Design review of a nanobody against a Nudix hydrolase domain-containing protein

Target sequence: MISKLTFGLKKSTAHYVLRPSCYAIIFHSSSSMIAVIQKGDRYFLPGGGMEGNETKEECLHRELLEELGLAIEIDQYIGNAARYFYAEKEDIYYLNDGFFYIANMVQKQTENCEDDHVLRWMSPLLAVELLIHDHQKWAVEQALLLRKQKGSPSI

Starting nanobody, numbered sequentially rather than by an antibody scheme: QVQLQESGGGLVQAGGSLRLSCAASGTIYNILETGWYRQAPGKERELVASIDEDGLIEYADSVKGRFTISRDNAKNTVYLQMNSLKPEDTAVYYCAVLMLGRDPGEPGKSYWGQGTQVTVSS

All structures and changes in binding described here were predicted by computation, not observed in experiments.

Round 1. Gly108Asn altered a CDR3 glycine whose backbone hydrogen-bonded to the target's Glu141. Predicted binding was sharply reduced, and the starting design remained the template. The variant could not be placed reliably on the target. Glycine allows tight turns and close approaches, so a side chain here may have strained the loop or crowded Glu141.

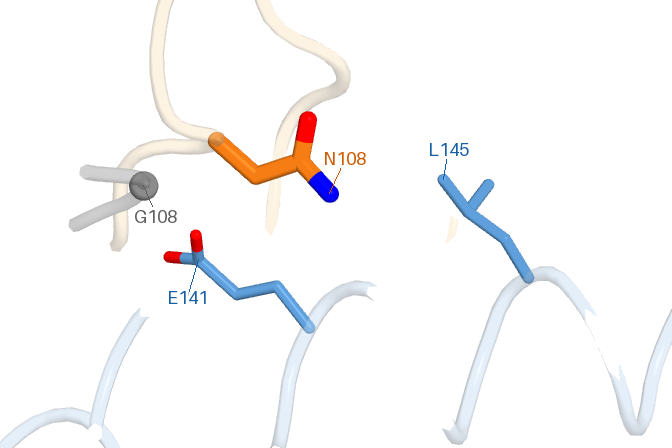
Gly108Asn beside the target's Glu141 and Leu145, with the old side chain gray, the new one orange and target residues blue. Dashes in these pictures mark polar contacts in a single prediction; some don't hold up in repeat predictions, and the text doesn't count them.

Round 2. Asp54Asn in CDR2 was paired with Leu100Ala in CDR3. Asp54 had grazed the target's Lys148, and Leu100 had brushed its Glu141 and Leu145. The pair scored below the template and was dropped. No dependable binding mode emerged. Losing a charge near lysine or losing hydrophobic bulk near Leu145 could have been responsible, but this round could not separate them.

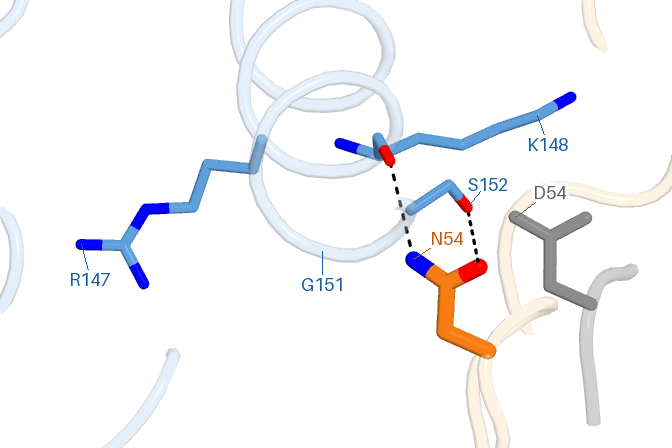
Asp54Asn with the target's Arg147, Lys148, Gly151 and Ser152.

Round 3. Glu53Ile in CDR2 and Gly101Ala in CDR3 replaced residues that only skimmed the target's Lys148 and Glu141, respectively. Predicted binding was improved, and this variant became the template. Ile53 lay against Lys148, the Ala101 backbone hydrogen-bonded to Glu141, and the binder's Leu100 settled onto the target's Leu145. Isoleucine may have suited the lysine's hydrocarbon stem, and alanine may have steadied the loop, though neither swap was tested alone.

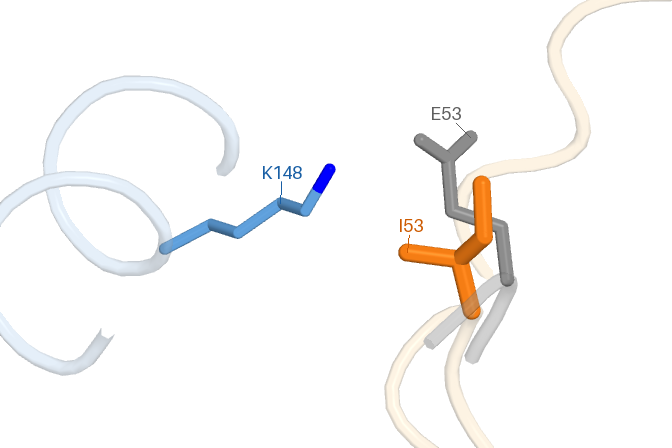
Glu53Ile next to the target's Lys148.

Round 4. Ala96Asp changed a small CDR3 residue that rested on the target's Leu125. The swap was computed to be strongly unfavorable and was discarded. The model found no convincing arrangement for the complex. A carboxylate pressed against leucine would give up water without gaining a polar partner, which probably explained the loss.

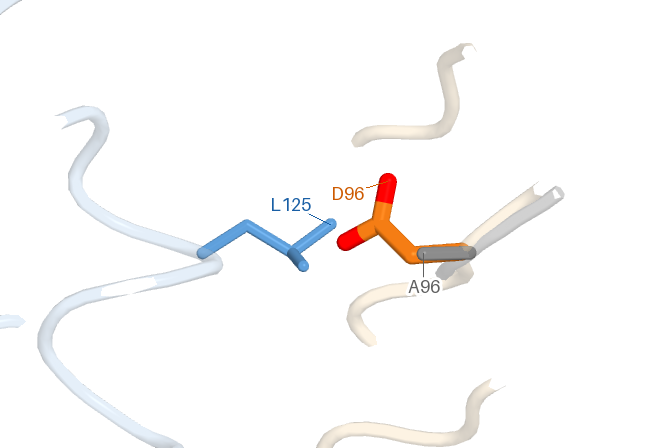
Ala96Asp near the target's Leu125, with the variant superimposed on the earlier design's pose.

Round 5. Asp54Asn was made alone, at a point when Asp54 lay against the target's Lys148. It was predicted to be beneficial and was carried forward. Asn54 kept that contact. The binder's Glu33 gained contact with the target's Leu125, including a hydrogen bond to its backbone, and framework Tyr37 reached Leu126, while the binder's Glu58 lost its packing against Ser31 and Ser32. The benefit may have come from this reseating. It also cast suspicion on Leu100Ala in round 2, although the template had since changed.

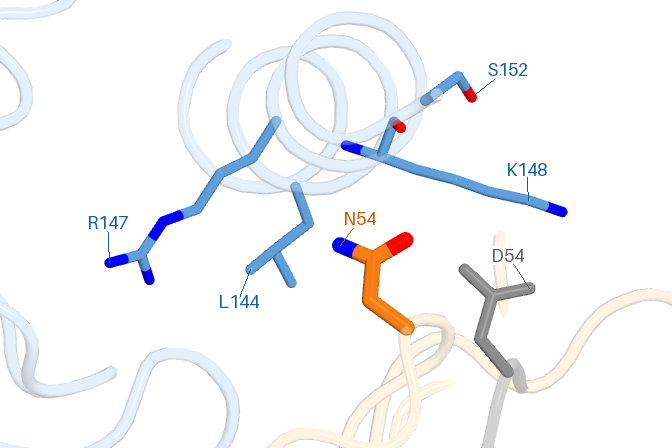
Asp54Asn among the target's Leu144, Arg147, Lys148 and Ser152.

Round 6. Asn54Phe and Gly108Leu put large hydrophobic side chains where the binder had contacted the target's Lys148 and hydrogen-bonded to its Glu141, respectively. The variant scored far below the template and was set aside. Its position on the target was uncertain. Round 1 made the loss of Gly108 a plausible cause, leaving the effect of Phe54 unknown.

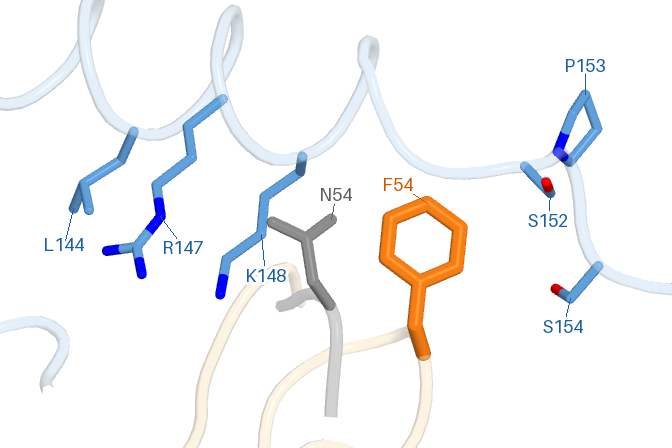
Asn54Phe with the target's Leu144, Arg147, Lys148 and Ser152 to Ser154.

Round 7. Gly105Asn added a side chain to a CDR3 position in faint contact with the target's Leu5 and Phe7. Predicted binding was essentially unchanged, so the template stayed. Asn105 leaned on Leu5. The binder's Tyr37, Glu58 and Trp112 gained packing against the target's Ser123, Ser31 and Glu129, respectively, while Leu100 lost it against Leu145. These changes may have canceled out, and this glycine apparently had room for a replacement.

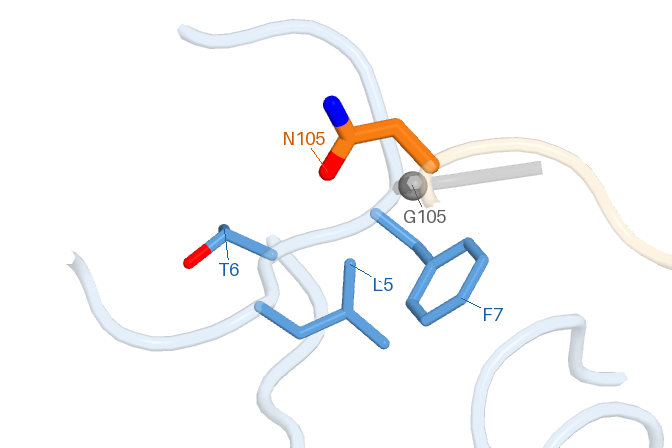
Gly105Asn alongside the target's Leu5, Thr6 and Phe7.

Round 8. Asn54Glu placed a negative charge at the contact with the target's Lys148, while Gly108Leu again replaced the glycine bonded to its Glu141. The combination was predicted to be highly deleterious and was not kept. No trustworthy complex was obtained. Every variant lacking Gly108 had now fared badly, so the result said little about glutamate at position 54.

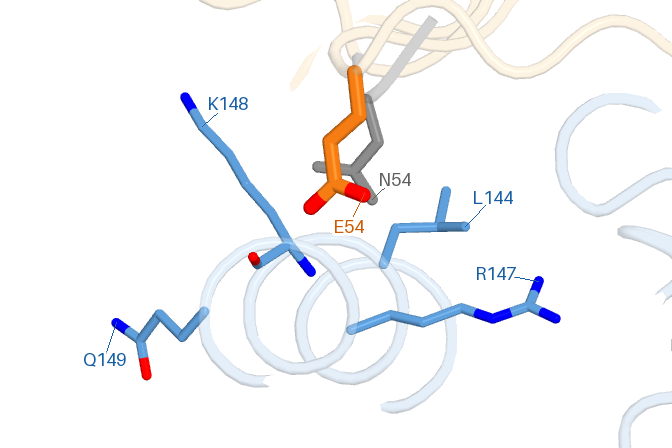
Asn54Glu near the target's Leu144, Arg147, Lys148 and Gln149, with the variant overlaid on the earlier design's pose.

Round 9. Leu32Ile changed the shape of a CDR1 side chain nestled against the target's helical Glu141, Leu144 and Leu145. Predicted binding was greatly reduced, and leucine was retained. Ile32 still met Glu141 and Leu145 but traded Leu144 for Lys148. The binder's Glu33 lost its hold on the target's Leu125, and Tyr37 shifted its packing from Leu126 to Ser123. A new salt bridge from the binder's Asp52 to Lys148 did not compensate. Branching closer to the backbone probably spoiled the fit against the helix.

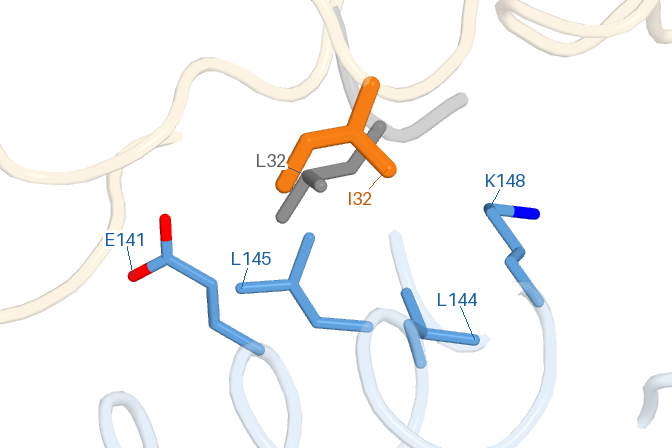
Leu32Ile against the target's Glu141, Leu144, Leu145 and Lys148.

Round 10. Glu58Ala shortened a CDR2 residue that hydrogen-bonded to the target's Ser31 and the backbone of Ser32, and also touched Met33. The variant scored above the template and replaced it. Ala58 kept only the Met33 contact. The binder's Asn54 gained a hydrogen bond to the target's Leu144 backbone, Asp52 met Ser32, and Glu33 moved its packing from Leu125 to Pro124. The binder's Leu56 and Pro107 lost contact with Ser32 and Phe7, respectively. The glutamate's bonds may not have repaid the cost of confining a flexible, charged side chain.

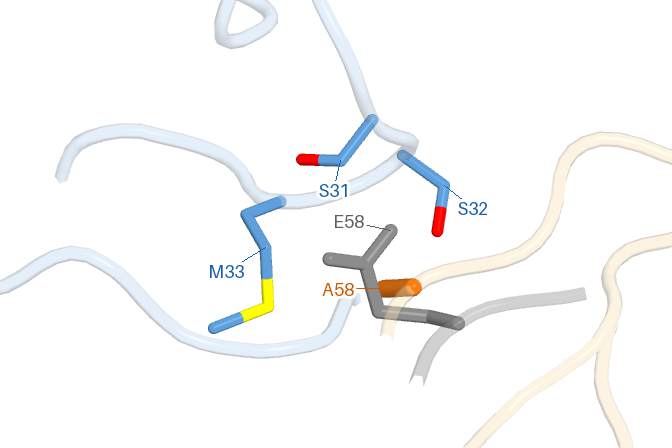
Glu58Ala beside the target's Ser31, Ser32 and Met33.

Round 11. Ser110Trp enlarged a CDR3 residue that sat against the target's Leu125 and Glu129 and hydrogen-bonded to the latter. It was computed to be very unfavorable and was rejected. The model could not settle on a placement. The indole ring was probably too large for this spot on the helix, and the hydroxyl that had paired with Glu129 was gone.

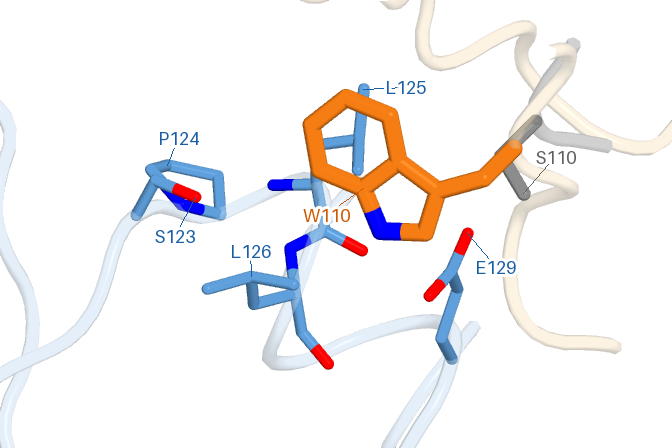
Ser110Trp near the target's Ser123 to Leu126 and Glu129, with the variant placed on the earlier design's pose.

Round 12. Ser50Tyr and Leu56Asn changed CDR2 residues that lightly touched the target's Ser32, with Leu56 also brushing Arg147. Together they were predicted to be beneficial and formed the next template. Tyr50 spread across the target's Ser32, Ser123 and Pro124 and hydrogen-bonded to the Ser32 backbone. Asn56 lay along Arg147 and bonded to the Lys148 backbone. The binder's Ile53 and Asn54 engaged Leu145, the latter through a backbone hydrogen bond, and Glu33 regained its packing on Leu125. The binder's Asp52, Ala58 and Leu100 lost packing against Ser32, Met33 and Leu145, respectively. The ring plausibly filled a gap while the amide suited exposed backbone, but their contributions could not be separated.

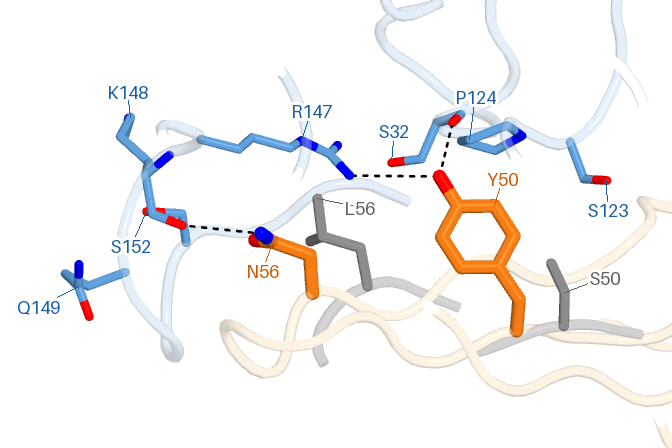
Ser50Tyr and Leu56Asn with the target's Ser32, Ser123, Pro124, Arg147 and Lys148.

Round 13. Ile57Val trimmed a CDR2 residue in marginal contact with the target's Ser32 and Ile155. The swap was predicted to be neutral, and the template kept isoleucine. Val57 still grazed Ser32, suggesting that the missing methyl group had contributed little.

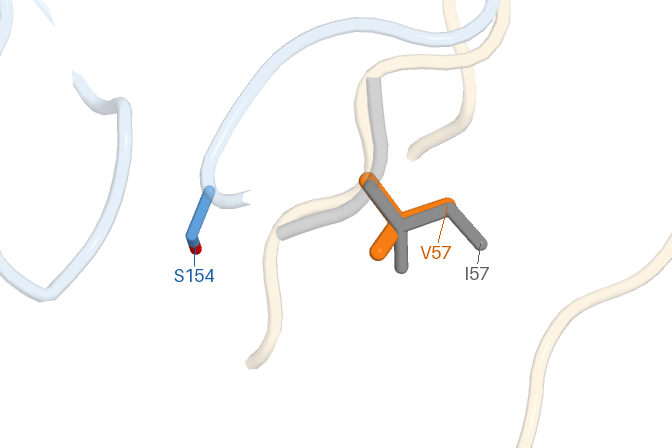
Ile57Val near the target's Ser154.

Round 14. Asn54Asp restored the original residue where asparagine now hydrogen-bonded to the backbone of the target's Leu144, Leu145 and Arg147. The reversion scored far below the template and was abandoned. The binder shifted, leaving Asp54 only loosely near Arg147 and Lys148. The binder's Leu32 lost the target's Leu145 and Glu33 lost Leu125, despite new contacts from Tyr37, Asp52 and Ile53. Backbone carbonyls at a helix end need hydrogen-bond donors, which an amide supplies and a carboxylate cannot. That likely mattered more than the nearby positive charges.

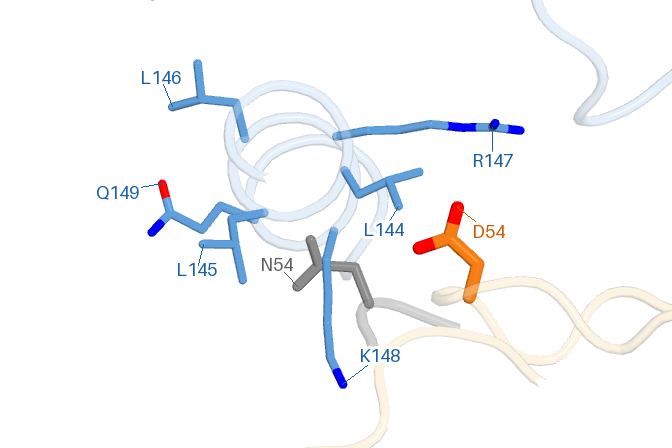
Asn54Asp beside the target's Leu144 to Gln149.

Round 15. Tyr50Pro replaced the ring spanning the target's Ser32, Ser123 and Pro124, and Leu100Ile altered a residue resting on its Glu141. Predicted binding was much reduced, so neither swap was kept. Pro50 scarcely reached Ser32, and Ile100 only skimmed Gln142 and Leu145. The binder's Glu33 and Ile53 lost packing against Leu125 and Leu145, respectively, while Ala58 gained Ser31. Losing the tyrosine's surface and hydrogen bond was a likely cause, though proline could also have distorted the binder's strand, and Ile100 may have contributed.

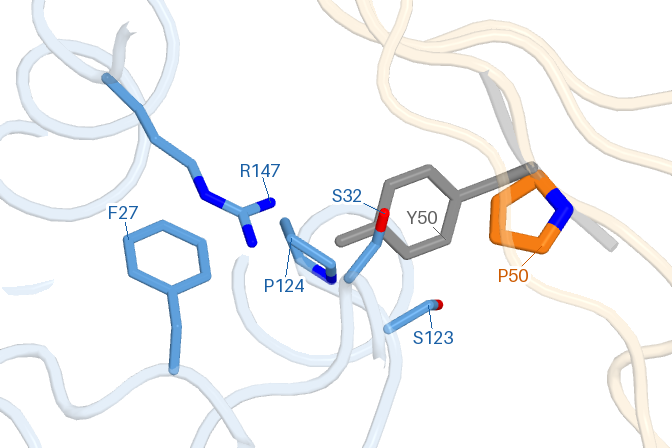
Tyr50Pro with the target's Phe27, Ser32, Ser123, Pro124 and Arg147.

The best design was the round 12 template, carrying Ser50Tyr, Glu53Ile, Asp54Asn, Leu56Asn, Glu58Ala and Gly101Ala. Its predicted binding was greatly improved over the start, and its interface was modelled with confidence.

Final sequence: QVQLQESGGGLVQAGGSLRLSCAASGTIYNILETGWYRQAPGKERELVAYIDINGNIAYADSVKGRFTISRDNAKNTVYLQMNSLKPEDTAVYYCAVLMLARDPGEPGKSYWGQGTQVTVSS

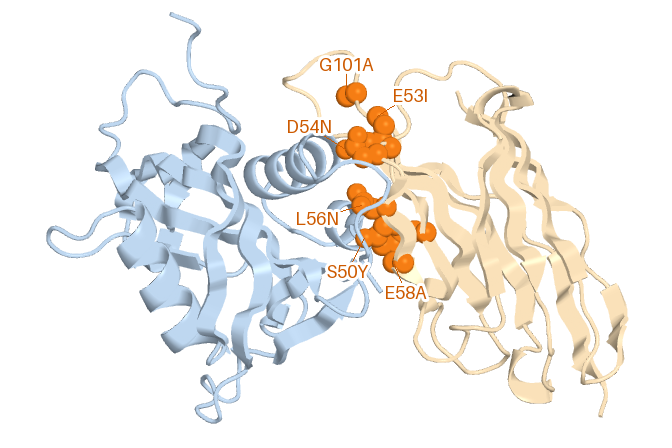
The final complex, with the target pale blue, the binder pale orange and side chains that differ from the start as orange spheres.

The predictions favored a binder that gripped two target helices. Around the target's Leu125, they favored close nonpolar contact from the binder's Leu98 and Trp112, a small uncharged residue at position 96, and a small hydrogen-bond donor like Ser110 facing Glu129. The binder's Glu33 and Tyr37 added hydrogen bonds to the Leu125 backbone and Ser123. Along the target's Glu141 to Leu145, the favored binder kept Leu32 for its shape and Gly108 for its backbone bond, supported by Ile53 and Leu100.

At the end of that helix, the predictions favored neutral amides able to bond to target backbone, most clearly the binder's Asn54, with Asn56 beside it and Asp52 forming a salt bridge to Arg147. Near the target's Ser32, they favored a small residue at binder position 58 and, on evidence from paired swaps, tyrosine at 50. Binder positions 57 and 105 tolerated the swaps tried. The changes to avoid, by these predictions, were aspartate at 54 or 96, tryptophan at 110, isoleucine at 32, a side chain at 108 and probably proline at 50.